# Designing a minibinder against a BPP domain-containing protein

The target is a BPP domain-containing protein from a Deltaproteobacteria bacterium.

Target sequence: MQIPTTKREWLYAVVALIGGVLGGLAGGRLSATAAATTAQLPQRTIAAQEILLVDAKGNTRGVLSLNKDGDAGLALYDHQGKSRVAIQISNDDGLEFKLFDHAGTLRISLMINTDQIPALRLFDSQHHPRALLGVDPDGEPALDFYTQEGKLLRELP

Starting binder: SAIFELADGEVVRLAELDQKDAVHLLFVYGRELTHEQFDVIAAKAEADDPEDAYTLRRAWRFFRPPR

Folding the sequences together gives this model.
């Protein structure tokens, strides 16, 4: 599942608990009138299925939520609504941290796959793979560079 | 194992990929490929140029599913 392309694919459950602090009651302090608004004590924890970062115009600029497949994710959007950062932990225990350029092209991906193997992938502006750095299942490092045509330009070791 | 179906229903014929497309598919969708599907991709690359198959096998270590 790729990062959702619209805000509407995320769950709508946003819980912002804004509690009032009950006012003191003069004398007896039990009157409903004296229970007028006072700020609640600061929350130490927020629990929600979705948290949105919203700018002054009401546009969503960030989301922390679960997608429809149950994957936990975080996304940040630019002023034009394009996803620029995405972090996801999949239900198969893989995880990925993605960075997109201003045109929406994935340029950097840091991942741990379902076999728990780490890798960093770099792409050019046309989404051609150009570099891979990782540690293989035997614990051996690899740094590979590719031409735009998919040929191995250089490998280490 | 001879095809990989994209989310929009488009079918990729794995034995027909050139090296550029094979590397791209591996980088983008490698986590969704089976070992059998990769073997088809690698066999095609081997037939074209053993160095291309070597390139794919180096990268596959980082994308392959558990055995």
């Amino acid at each position: 599942m790729q990062i959702p392309t619209t805000k509407r694919e995320w769950l709508y459950a946003v819980v912002a608990l804004i509690g009032g602090v009950l006012g003191g009651l003069a004398g007896g302090r039990l009157s409903a009138t004296a229970a007028a608004t006072t700020a609640q004590l600061p929350q130490r924890t927020i629990a929600a299925q979705e948290i949105l970062l919203v700018d002054a115009k009401g546009n969503t600029r960030g989301v922390l939520s679960l997608n429809k497949d149950g994957d936990a994710g975080l996304a940040l959007y630019d002023h034009q609504g394009k996803s620029r950062v995405a972090i996801q932990i999949s239900n198969d225990d893989g995880l990925e941290f993605k960075l997109f350029d201003h045109a929406g092209t994935l340029r950097i991906s840091l991942m741990i796959n379902t076999d728990q193997i780490p890798a960093l992938r770099l792409f050019d502006s046309q989404h051609h793979p150009r570099a891979l750095l990782g540690v293989d299942p035997d614990g051996e490092p690899a740094l590979d560079f590719y031409t735009q045509e998919g040929k191995l330009l250089r490998e280490l070791p | 194992s001879a095809i990989f179906e994209l989310a929009d229903g488009e079918v990729v014929r794995l034995a027909e990929l050139d090296q550029k497309d094979a590397v791209h598919l591996l980088f983008v969708y490698g986590r969704e490929l089976t070992h059998e599907q990769f073997d088809v991709i690698a066999a095609k690359a081997e037939a074209d140029d053993p160095e291309d198959a070597y390139t794919l096998r180096r990268a596959w270590r980082f994308f392959r599913p558990p055995r």

All structures and outcomes here come from a structural model, so they are plausible predictions that no experiment has checked.

## Round 1: What does V23L do in the binder's first helix?

Result: V23L makes a better predicted binder and becomes the working design. V23 rests against the target's P129 and G150. Leucine keeps that footing and also reaches the target's Y146, so its extra length probably fills this nonpolar patch more fully.

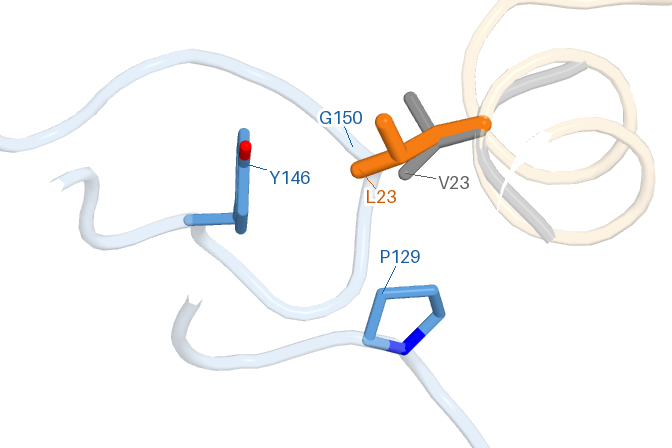
V23L beside target P129, Y146 and G150, with the old side chain in gray, the new one in orange and target residues in blue. Each close-up shows one of several predicted models, with close polar atoms joined by dashes; the text follows the consensus of the predictions, so the two can differ.

## Round 2: How does F62E play out in the third helix?

Result: With F62E, the design is far less likely to bind, by the model. F62 lies across the target's I117, L132, G134, V135, D136 and A142. Glutamate finds a hydrogen bond to the V135 backbone but gives up packing against I117, D136 and A142. A negative charge likely sits badly on this mostly greasy surface, especially beside D136.

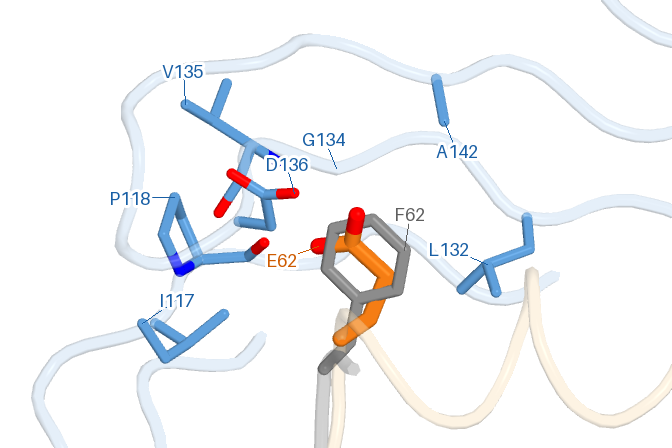
F62E with target I117, L132, G134, V135, D136 and A142.

## Round 3: Does the loop mutation A7R matter?

Result: A7R leaves predicted binding about the same and is not kept. Neither alanine nor arginine makes lasting contact with the target, so the new charge has no evident partner.

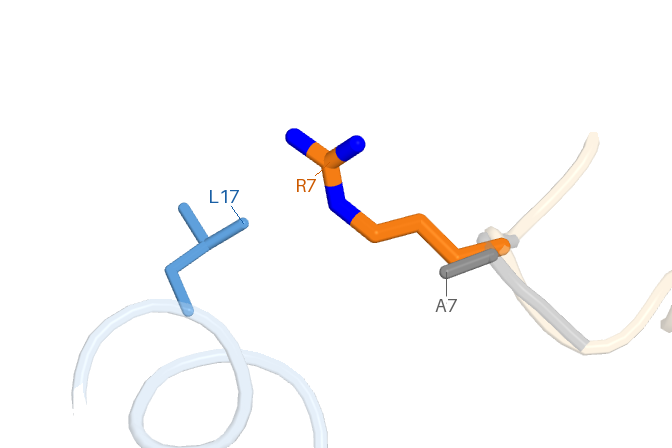
A7R with the target's L17.

## Round 4: What happens with F62W and F63V together?

Result: This pair gives a much poorer predicted binder. W62 touches the same target residues as F62 did. F63, however, lay against the target's M111, R121 and L132, while valine only grazes N113 and R121. The binder also shifts, and its R31 loses a salt bridge to target E96. The missing ring at 63 is a plausible cause, though tryptophan's bulk may contribute.

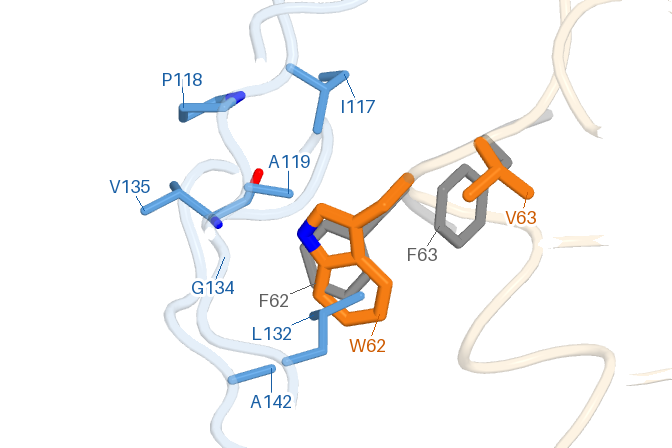
F62W and F63V with target I117, L132, G134, V135 and A142.

## Round 5: What comes of pairing I3T with R31E?

Result: The design is more likely to bind, by the model, and both mutations join the working design. Position 3, in the binder's first strand, has no stable target contact before or after. At the end of the first helix, R31 paired with the target's E96; E31 pairs with R121 instead, stays against M111 and adds N113. An acid may suit this spot because it complements R121, although I3T could share the credit.

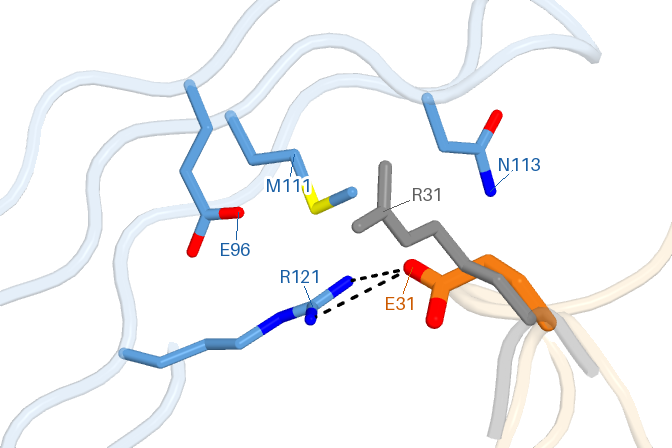
R31E with target E96, M111, N113 and R121.

## Round 6: Where do L17V and Y54R take the design?

Result: Together they make no real difference to predicted binding, and neither is kept. Binder loop residue 17 moves from the target's I3 to M1. In the third helix, Y54's packing against target L152 gives way to a salt bridge between R54 and target E155, possibly an even trade.

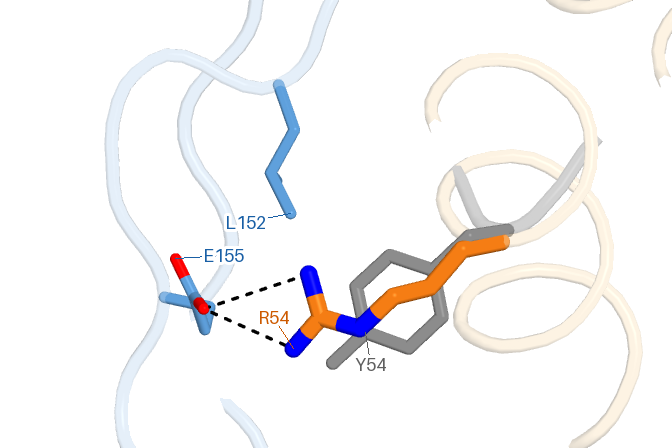
Y54R with target L152 and E155.

## Round 7: How do T55F and R58Y fare in the third helix?

Result: The double mutant is far less likely to bind, by the model, which cannot place it on the target with confidence. T55 was tucked against the target's Y146 and L152. R58 formed a salt bridge with D144, lay along E155 and hydrogen-bonded to the P157 backbone. Tyrosine removes the charge suited to that acidic patch, and phenylalanine may crowd position 55; either could be responsible.

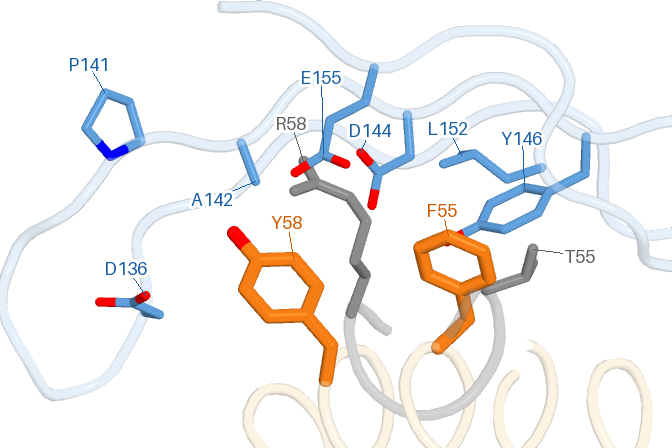
T55F and R58Y with target D144, Y146, L152 and E155.

## Round 8: What is the effect of Y29H?

Result: The Y29H variant is neither a better nor a poorer predicted binder, and is set aside. Y29, in the first helix, only brushes the target's W10, and histidine makes no consistent contact, so there seems to be little to lose.

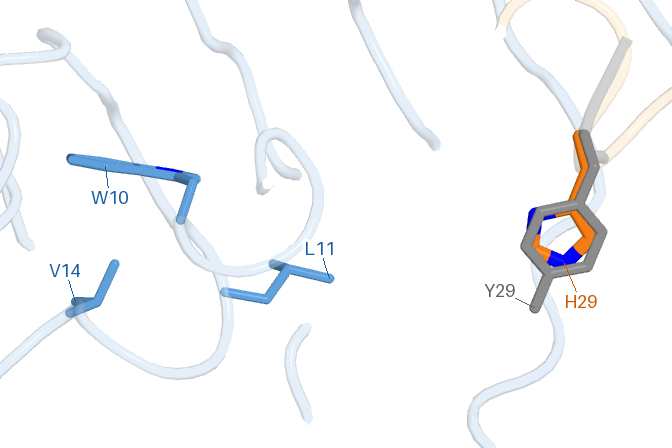
Y29H with target W10, L11 and V14.

## Round 9: What if F27I is combined with R61E?

Result: The combination is a far poorer predicted binder. From the first helix, F27 nestles among the target's R121, F123, P129, A131, L132 and Y146; isoleucine no longer reaches A131, L132 or Y146. In the third helix, R61E replaces a salt bridge to target D136 with a like charge that hardly touches it. Thinner packing and repulsion could both matter.

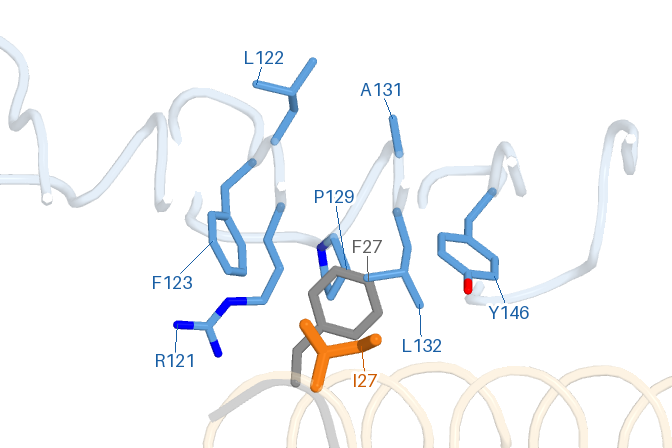
F27I with target R121, F123, P129, A131, L132 and Y146.

## Round 10: What do D21M and R64I change?

Result: By the model, they make the design less likely to bind. D21, in the first helix, sits against the target's Q2 and I3, whereas methionine merely skims P4 and W10. Loop residue 64 makes only glancing contact either way. The binder's F63 also loses its backbone hydrogen bond to target N113, so the cost may be partly indirect.

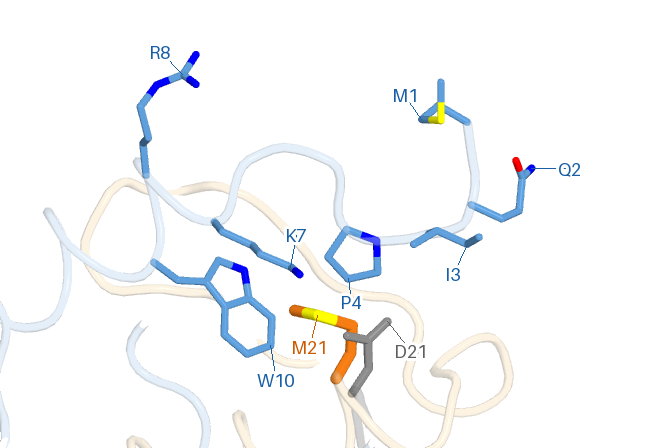
D21M with target Q2, I3, P4 and W10.

## Round 11: How does the design respond to D8I and L23M?

Result: Its chance of binding is about unchanged, by the model, and the working design stays. Loop position 8 remains clear of the target. M23 lets go of the target's P129 but keeps Y146 and G150. Like leucine, it reaches the Y146 that valine missed, which may be why it serves comparably.

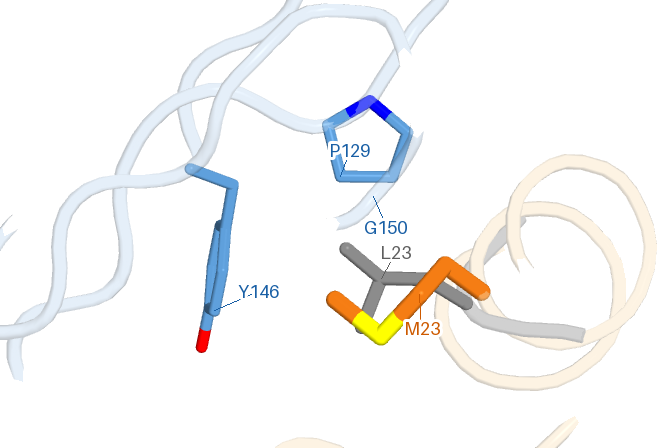
L23M with target P129, Y146 and G150.

## Round 12: What follows from R61Y with F63I?

Result: A much poorer predicted binder emerges. Y61 leans on the target's D136 and P137 but cannot form arginine's salt bridge. I63 keeps the backbone hydrogen bond to target N113 while losing the packing against R121 and L132. As in round 4, a branched side chain fails to cover what the ring did, though again a second mutation clouds the blame.

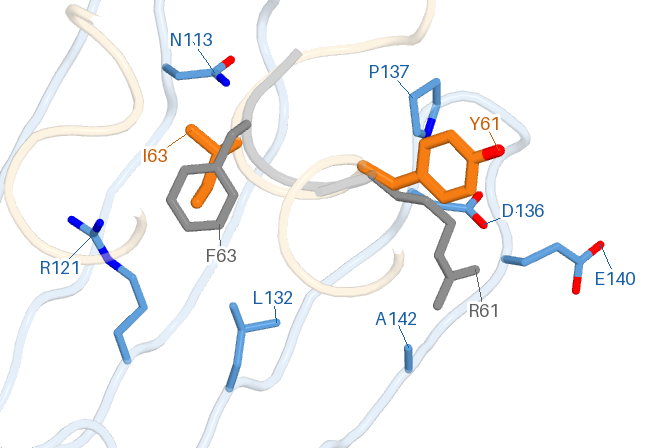
R61Y and F63I with target N113, R121, L132, D136 and P137.

## Round 13: How do L17Y and F27R work out?

Result: The model rates this design far less likely to bind and finds no dependable placement for it. L17 had touched the target's I3, while F27 occupied a broad, largely nonpolar site. Putting arginine there, beside the target's positive R121, is the likelier problem, but L17Y is not tested alone.

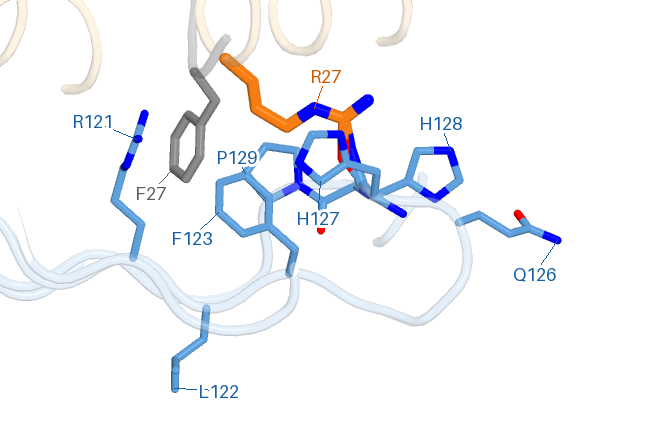
F27R with target R121, F123, H128 and P129.

## Round 14: Do E16L and K20L make a difference?

Result: Predicted binding holds about level, and neither is adopted. The binder's loop residue E16 scarcely met target M1, and leucine has no regular contact. In the first helix, L20 packs against the target's H128 and E149 as K20 did, though a backbone hydrogen bond to E149 goes. Lysine's charge appears dispensable here.

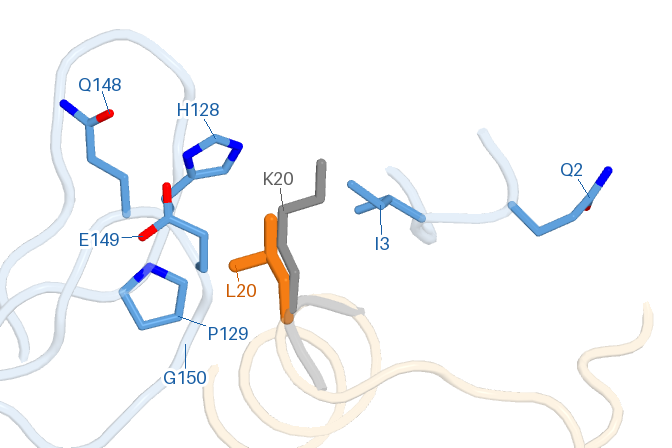
K20L with target H128, E149 and neighboring residues.

## Round 15: What about Y29F alongside F62L?

Result: This is about as good a predicted binder as the working design, which is retained. F29 only grazes the target's V14. L62 loses the target's I117 and A142 but still covers L132, G134, V135 and D136. Set against round 2, this suggests that position 62 needs nonpolar character more than an aromatic ring.

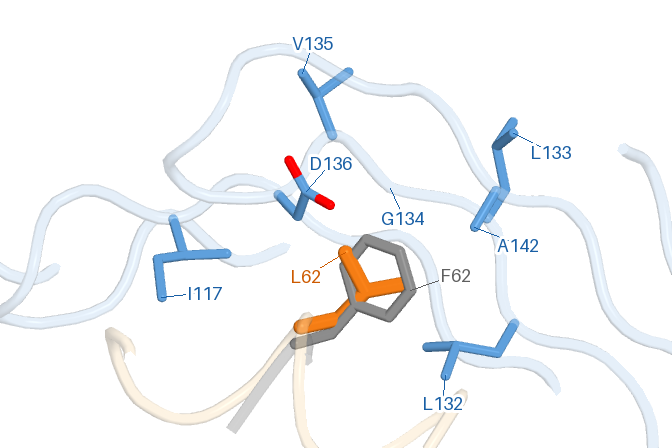
F62L with target I117, L132, G134, V135, D136 and A142.

## Round 16: What does P65F do in the binder's tail?

Result: P65F lowers the likelihood of binding, by the model. Phenylalanine keeps proline's contact with target D115 and takes over P137 from the binder's P66, while binder R67 gains a salt bridge to D115. These contacts don't explain the decline; perhaps proline's rigidity helps shape the tail.

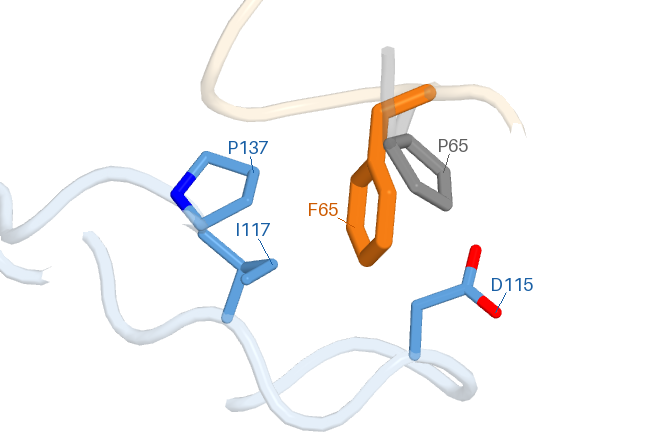
P65F with target D115, I117 and P137.

## Round 17: What is the outcome of F27L with R58K?

Result: The pair yields a poorer predicted binder. L27 holds the target's R121 and P129 but loses F123, A131, L132 and Y146, and the binder's F63 also comes away from R121 and L132. K58 forms salt bridges with target D144 and E155 but drops the hydrogen bond to P157. With the charge preserved, lost packing seems the likelier cause.

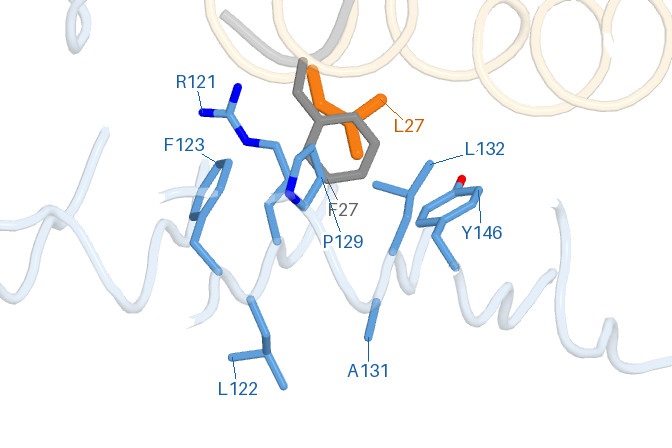
F27L with target R121, F123, P129, A131, L132 and Y146.

## What does this target want from a binder?

The best design is the one from round 5, carrying I3T, V23L and R31E. It has a confidently modelled interface and is a far better predicted binder than the start.

Final binder: SATFELADGEVVRLAELDQKDALHLLFVYGEELTHEQFDVIAAKAEADDPEDAYTLRRAWRFFRPPR

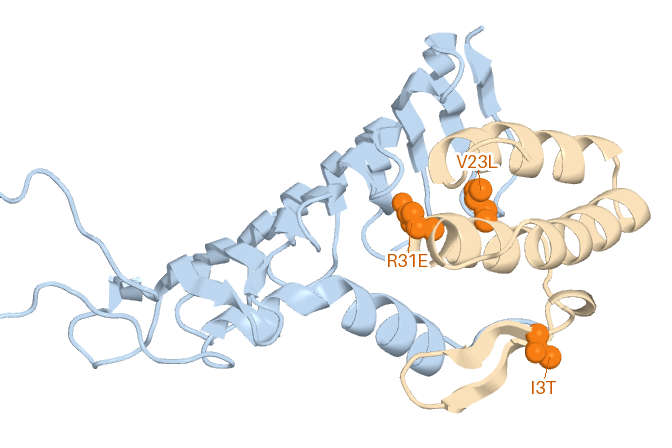
The final complex, with the target in pale blue, the binder in pale orange and side chains that differ from the start as orange spheres.

The predictions favor a nonpolar core supplied by the binder's first and third helices. Phenylalanine looks best at 27 and 63, both against the target's R121 and L132, although their replacements always came with other mutations. Position 62 suits phenylalanine or leucine, and 23 suits leucine or methionine, long enough to reach target Y146.

Around that core, the model favors complementary charges: binder E31 facing target R121, R58 facing D144, and R61 facing D136. Binder D49 and D52 also pair with target K151, but are never varied. Positions 7, 8, 16, 20, 29 and 54 accept the substitutions tried without predicted gain.

The predictions argue against an acid at 62 and against replacing P65 with phenylalanine. On the less certain evidence of paired mutations, they also discourage a charge at 27, smaller side chains at 27 or 63, extra bulk at 55, removing the positive charge at 58 or 61, and combining D21M with R64I.